Changes to a minibinder against a DUF3846 protein

The target is a DUF3846 domain-containing protein from Lachnospiraceae.

Target sequence: MERLTTNKKVSEMEMVELAHNCCYEDEEHNARYRDFEMEMDARDFAINLMVTLTKDELPLDKTEFDEEILDNLTIDPFSDVRGLIAVFYRNLWAMADLREKLKCYEDAEEQGLLIRLPCKVGDHIYIIKPYGIEEASITGISEADDIDCFCFEVYIDPDYHEIIALEEFNDTWFLSREEAEAKLKEMEGRAQ

Starting binder: GRRYLMSVADGFALIYDARRDALRLYLRETQGPFSRLRRVPEDDPRLRRILAEGRRRLREARPEEIRDVWLAIDRRVRAWRERRAR

Predicted starting complex, target first:
Amino acid sequence: MERLTTNKKVSEMEMVELAHNCCYEDEEHNARYRDFEMEMDARDFAINLMVTLTKDELPLDKTEFDEEILDNLTIDPFSDVRGLIAVFYRNLWAMADLREKLKCYEDAEEQGLLIRLPCKVGDHIYIIKPYGIEEASITGISEADDIDCFCFEVYIDPDYHEIIALEEFNDTWFLSREEAEAKLKEMEGRAQ
Amino acid sequence: GRRYLMSVADGFALIYDARRDALRLYLRETQGPFSRLRRVPEDDPRLRRILAEGRRRLREARPEEIRDVWLAIDRRVRAWRERRAR
Repeated sequence: MERLTTNKKVSEMEMVELAHNCCYEDEEHNARYRDFEMEMDARDFAINLMVTLTKDELPLDKTEFDEEILDNLTIDPFSDVRGLIAVFYRNLWAMADLREKLKCYEDAEEQGLLIRLPCKVGDHIYIIKPYGIEEASITGISEADDIDCFCFEVYIDPDYHEIIALEEFNDTWFLSREEAEAKLKEMEGRAQ
Repeated sequence: GRRYLMSVADGFALIYDARRDALRLYLRETQGPFSRLRRVPEDDPRLRRILAEGRRRLREARPEEIRDVWLAIDRRVRAWRERRAR
């Protein structure tokens, strides 16, 4: 799936990119809003809306502001814009949190720092052996100082356990017997 | 061919890496489904001898012999561990 978060300036964003990136956190972890025409702190945005739309004022003090927002969240937003402003402000923070968390994951994925496992503990898998296909079950995932990749620990019987390398997935072991059989047939055809 | 053989017991893992011809003992620290394997230092000459002989036996073993050879090596390593634990 294509990346949603971006480091582009707003002026360089398309509308869809802006929708995903209009709320973010500054260096002090405060929520901010931005679009093609403005950029401001989320608290300031709520304060300006309150004054403009209701002639009421929200407190400038952070603690008092937060308390009033919490109170206003009990107001029906369909009947009183103070409730709507409170919901809007909360959504700005929620969007900023979500965007920053997603950006962390997308940055890590782009850098190759995320590993997606094809299976989990309890799954049955199929291993190609010299004389056939052996079913085993995954009992754990291990990483060692001197092994270059993640490995799955597998149970075959009470006396015999093995590890299989993640890098050998779909080469020497498979999620289905059908896939393992197809690979074994391919290997036998090549040997002739 | 398969690259690895492994036994797990009593918080340890014994792993043979066929590509590197390396037989090593690890301390196994588990959290949920994940384990971190930290290599046990081979400063004990008895452990070094057990692992070196085990490596030779695994290289020389035929496919049908591998399981029995493995279990014998694992048994010797377990015995070494039990002697040190006392």

All structures and binding effects here are computed, not measured.

Modeling suggests that, with R2M, R36H, L37W and R38Y, the binder loses affinity for the target. The variant has no reliable pose. In the starting design, which remains the parent, binder Arg2 forms a salt bridge with target Glu162, and Leu37 in strand 4 lies against target Ser142, Glu143 and Ala144. Binder Arg36 and Arg38 only graze the target. Tryptophan may be too bulky at 37, though its effect is not isolated.

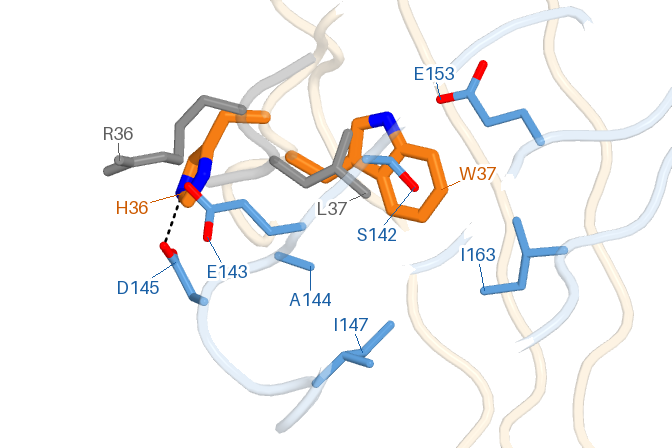
L37W and R36H near target Ser142 to Asp145, with old side chains gray, new ones orange and target residues blue. Each close-up shows one of several predicted models, with close polar atoms joined by dashes; the discussion ignores those that don't recur across predictions.

The binder bearing I15Y, Y26G, R28K and R39N is predicted to engage the target far less tightly than the parent does. No dependable complex emerges. In the parent's strands, Ile15 contacts target Ile147, Tyr26 hydrogen-bonds to target Asp146, and Arg28 pairs with target Glu153, while Arg39 is marginal. Glycine at 26 removes both ring and hydroxyl, and may also loosen the sheet.

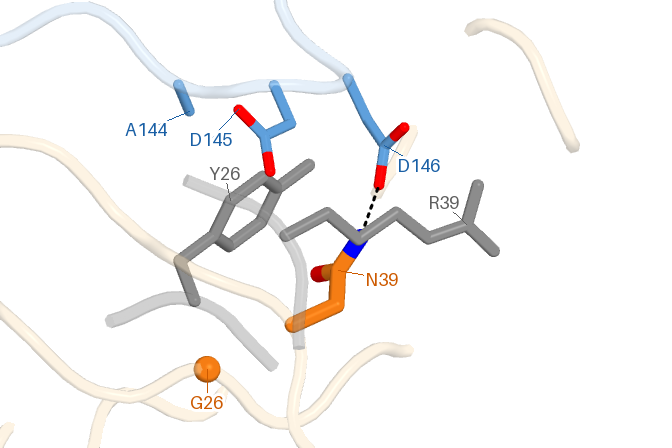
R39N and Y26G beside target Ala144, Asp145 and Asp146.

Assessed with R2L and P33W, the binder is predicted to perform like the parent, which is kept. Binder Leu2 rests against target Lys129 and Glu162, giving up a salt bridge to the glutamate but also a repulsion from the lysine, effects that may cancel. Binder Trp33 keeps its loop's backbone hydrogen bond to target Ile141 and reaches target Val121, without evident benefit.

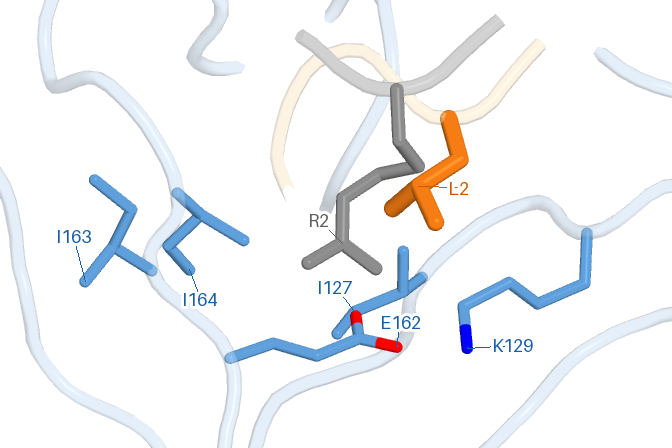
R2L near target Lys129 and Glu162.

With M6G, S7T, D17G and L27E, modeling indicates a gain in affinity, and this variant becomes the parent. In binder strand 1, Gly6 exchanges methionine's side-chain contact with target Ile163 for a hydrogen bond between the backbones. Binder Thr7 meets target Tyr160 and His161, where serine had no lasting contact. Glycine may let the strands approach more closely, and threonine generally favors an extended backbone. Binder positions 17 and 27 have no stable target contact before or after, although indirect effects are possible.

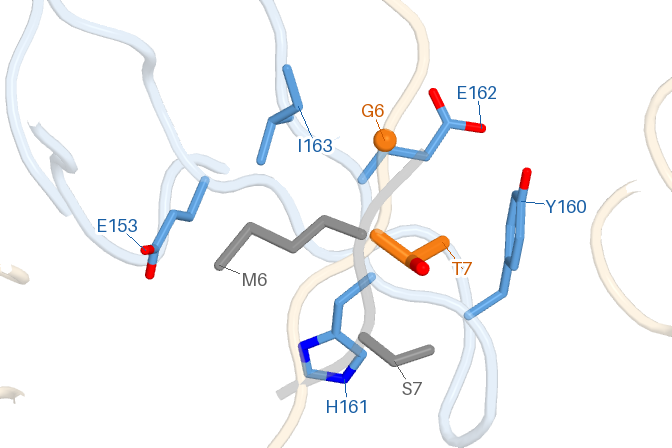
M6G and S7T alongside target Tyr160 to Ile163.

The binder carrying T7S and P63F is expected to hold the target less tightly than the parent does. Lacking threonine's methyl group, binder Ser7 loses target Tyr160 and only brushes His161. In helix 2, binder Phe63 keeps proline's contact with target Pro130 and adds Lys129. The result fits a useful role for Thr7, but phenylalanine could share the cost.

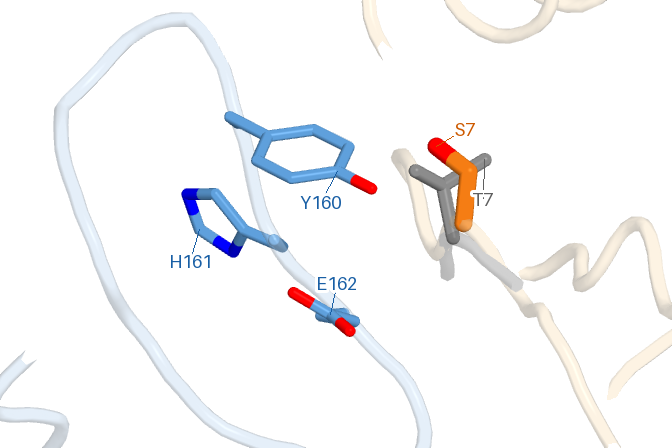
T7S beside target Tyr160, His161 and Glu162.

Evaluated with R2E, R24W, R39V and L71Y, the modeled binder falls far below the parent. Binder Arg2 and Arg24 had salt bridges to target Glu162 and Asp146, respectively. Both disappear, as does the one from binder Arg3 to target Glu167. New contacts from binder Val39 to target Asp146 and from binder Tyr71 to target Glu162 do not compensate. Removing three arginines and adding a glutamate probably suits this acidic surface poorly.

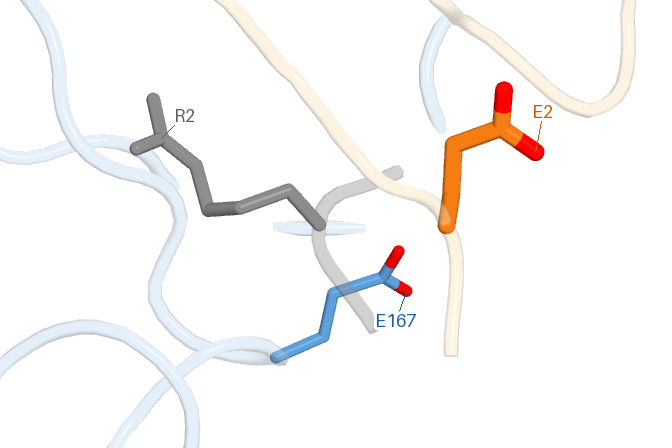
R2E near target Glu167, with the parent laid onto the new pose.

Modeling suggests that R2E, R19K, F34L and L37R together cost a great deal of affinity. The binder cannot be placed reliably. In the parent's strand 4, Phe34 covers target Ile141 and Leu37 lies along target Ser142 to Ala144, while its loop residue Arg19 has no regular partner. Shrinking one hydrophobic side chain and charging the other may weaken this edge, and binder Glu2 could be repelled by target Glu162.

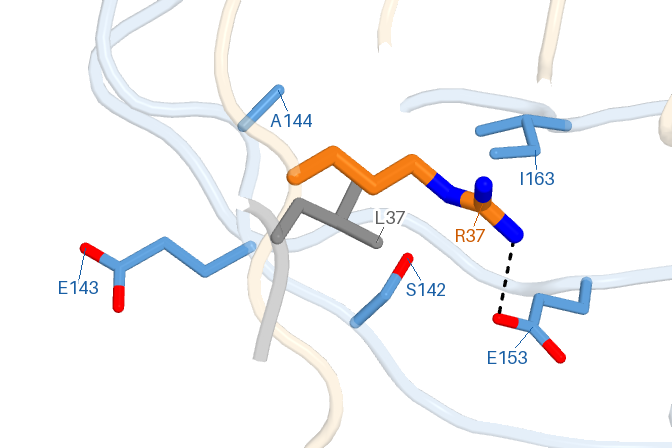
L37R near target Ser142, Glu143 and Ala144.

The binder bearing V8A and S35V has weaker predicted binding than the parent. Binder Ala8 keeps its backbone bond to target His161 but no longer reaches target Glu153. Binder Val35 preserves the backbone pairing with target Ile141 and Glu143, yet puts a nonpolar group against Glu153 where serine offered a hydrogen bond. Both changes affect the same glutamate, and either could be responsible.

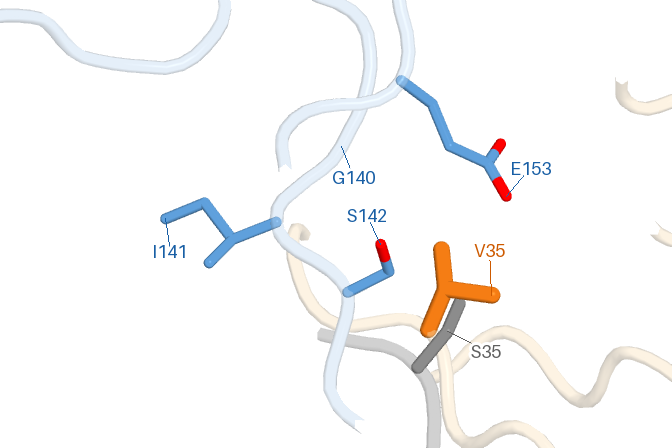
S35V beside target Ile141, Ser142 and Glu153.

Assessed with Y4H and G6A, the binder is predicted to underperform the parent by a wide margin. Binder Tyr4 sat against target Ile147 and Ala165, whereas histidine merely skims target Glu162. Binder Ala6 bonds to the backbone of target His161 instead of Ile163, and the salt bridges of binder Arg2 and Arg3 are lost. Strand 1 appears to have slipped along the target, which either change might cause.

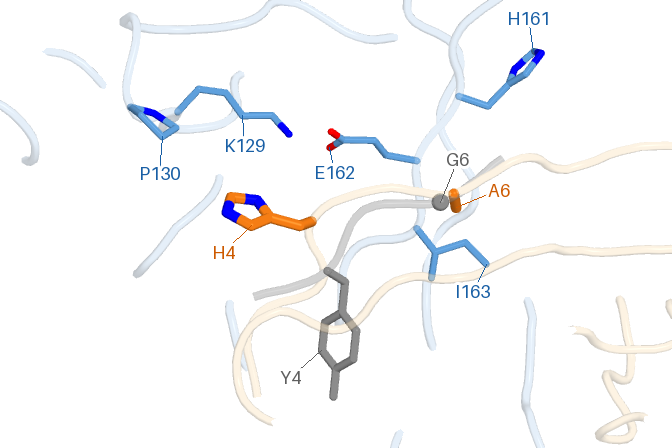
Y4H and G6A near target His161 to Ile163, with the parent laid onto the new pose.

Upon R2L and S35N, computed affinity drops sharply. Binder Leu2 has no persistent partner, so the salt bridge to target Glu162 goes. Binder Asn35 keeps serine's hydrogen bonds and adds one to the backbone of target Ile141, so its own contacts do not explain the drop. Salt bridges from binder Arg3 and Arg67 to target Glu167 and Asp157 also vanish, suggesting a wider shift. R2L was tolerated earlier, but in another parent and alongside P33W.

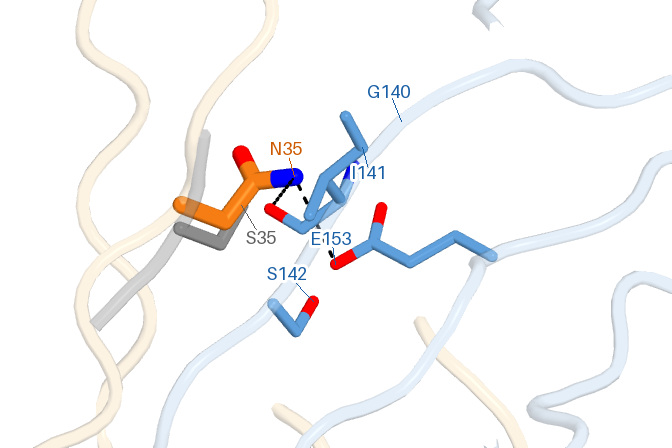
S35N among target Gly140, Ile141, Ser142 and Glu153.

The binder with G6I and P33N is predicted to bind much more weakly than the parent. Its placement is uncertain. The parent's Gly6 and Pro33 make backbone hydrogen bonds to target Ile163 and Ile141, respectively. Isoleucine, branched close to the backbone, may obstruct the first pairing, while losing proline could loosen the loop at the second.

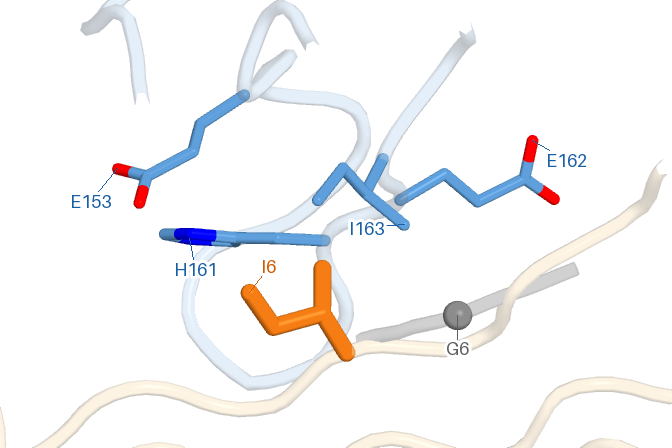
G6I near target Glu153 and His161 to Ile163.

Evaluated with G6Y and S35Y, the modeled binder does far worse than the parent. No trustworthy pose is found. Binder Gly6 and Ser35 are small residues where strands 1 and 4 pair with the target's backbone, and aromatic rings may crowd both junctions. The starting design accommodated a flexible methionine at 6, so shape may matter there as well as size.

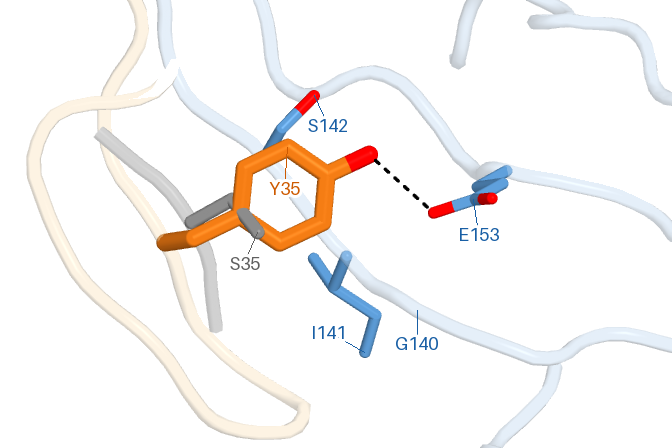
S35Y beside target Ile141, Ser142 and Glu153.

Modeling points to a large loss of affinity with I15R and Y26F. The variant's contacts cannot be assigned with confidence. In the parent, Ile15 of strand 2 nestles against target Ile147 and Ile163, a hydrophobic patch likely to disfavor a charge. Phenylalanine at binder position 26 lacks the hydroxyl that bonded to target Asp146. The two effects are not separated.

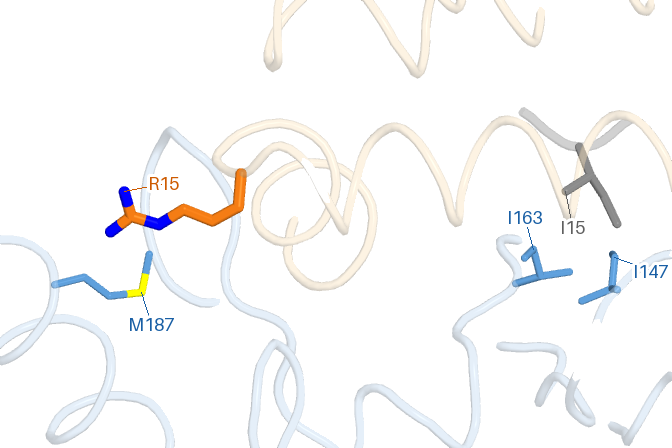
I15R near target Ile147 and Ile163, with the variant laid onto the parent's pose.

The binder bearing A18V and D68E is predicted to engage the target more tightly than the parent does, and becomes the new parent. Neither binder position, 18 in a loop or 68 in helix 2, touches the target consistently before or after, so direct contacts do not explain the gain. Elsewhere, binder Val8 gains contact with target Ile163, and binder Arg20 and Leu37 recover hydrogen bonds to the backbone of target Asp146 and Asp145. Binder Arg2 leaves target Lys129 and Glu162. The binder may be seated a little differently.

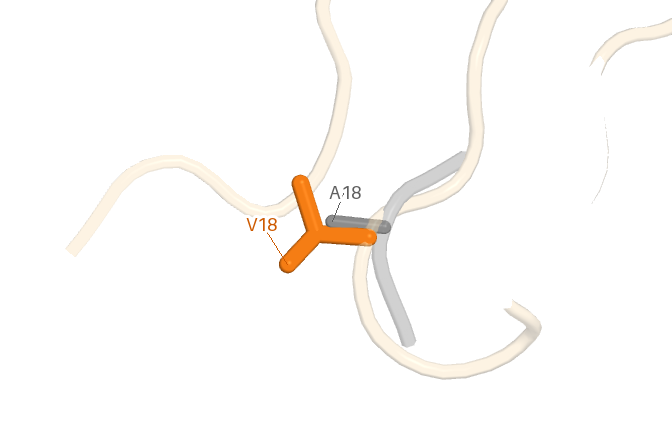
A18V, with no target residue close enough to be drawn.

Assessed with T7K, R20A, P33Y and S35V, the binder is predicted to fall well short of the parent. It finds no convincing pose. Alanine cannot reproduce the salt bridge from binder Arg20 to target Asp146, nor valine the hydrogen bond from binder Ser35 to target Glu153. The other changes may disturb the contact of binder Thr7 with target Tyr160 and the loop beside target Ile141.

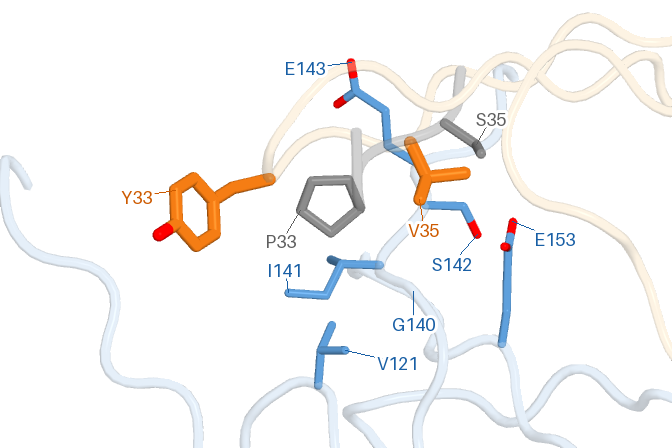
S35V and P33Y near target Val121, Ile141 and Glu153, with the variant laid onto the parent's pose.

Modeling suggests that, with R3M, R20L, F34L and R36E, the binder loses much of its affinity. The bound arrangement is unresolved. The parent's loop residues Arg3 and Arg20 pair with target Glu167 and Asp146, Phe34 leans on target Ile141, and Arg36 is just within reach of target Glu143. Losing three positive charges and adding a negative one is again a plausible cause, perhaps compounded by the smaller side chain at 34.

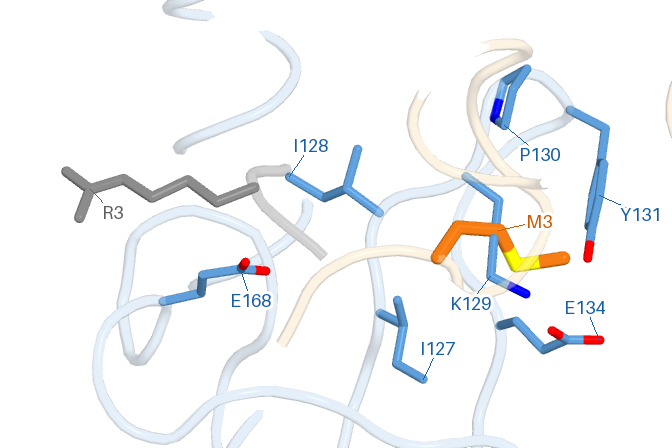
R3M near target Lys129 and Glu168, with the variant laid onto the parent's pose.

The binder carrying R24T, Y26N, R67F and L71N is expected to bind far less tightly than the parent. In binder strand 3, the shorter Thr24 and Asn26 no longer reach target Asp146. In helix 2, binder Phe67 moves to target Tyr131, abandoning arginine's salt bridge with target Asp157 and its contact with Tyr160. Binder Asn71 also loses Tyr160. Giving up two patches at once probably accounts for the decline.

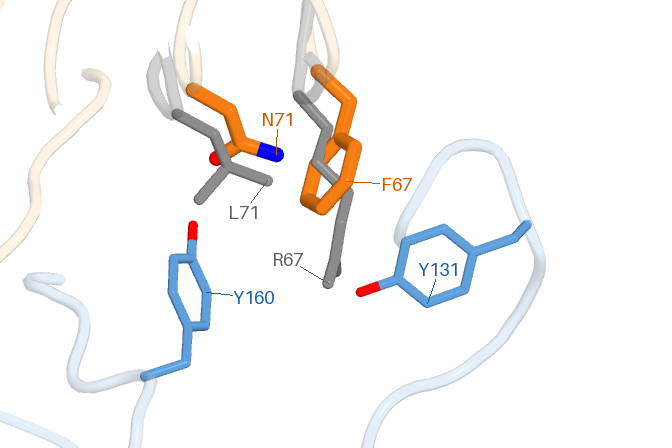
R67F and L71N near target Tyr131 and Tyr160, with the parent laid onto the new pose.

The best design overall carries M6G, S7T, D17G, A18V, L27E and D68E. It is predicted to bind far better than the starting design, with a confidently modeled interface.

Final binder: GRRYLGTVADGFALIYGVRRDALRLYERETQGPFSRLRRVPEDDPRLRRILAEGRRRLREARPEEIREVWLAIDRRVRAWRERRAR

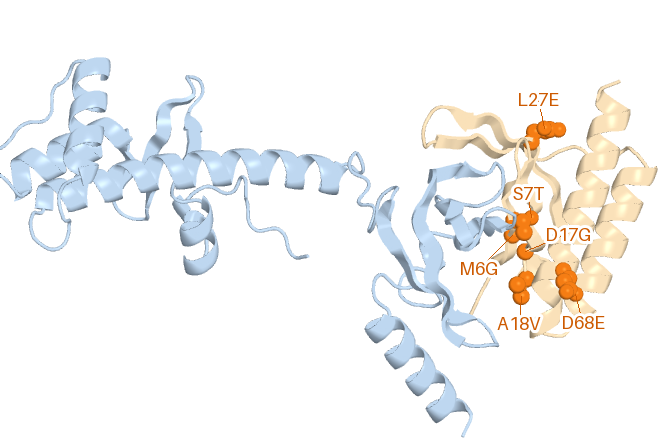
The final complex, with the target pale blue, the binder pale orange and side chains that differ from the start as orange spheres.

Against this target, the predictions favor backbone pairing along two edges: binder strand 1 with target His161 and Ile163, and strand 4 with target Ile141 to Asp145. On the binder, these edges do best with glycine at 6, threonine at 7, valine at 8 and a small hydrogen-bonding serine at 35. Hydrophobic side chains fill in around them, with binder Tyr4 and Ile15 on target Ile147, binder Phe34 on target Ile141, binder Leu37 by target Ala144, and binder Trp70 and Leu71 on target Tyr160.

The predictions also favor positive charges facing the target's acids. Binder Arg3 meets target Glu167, binder Arg28 target Glu153, and binder Arg67 target Asp157, while binder Arg20, Arg24 and the Tyr26 hydroxyl converge on target Asp146. They disfavor stripping these arginines, replacing binder Gly6 or Ser35 with larger residues, and putting charged or small polar groups at the hydrophobic contacts. Every variant combines changes, so each single-position preference remains an inference.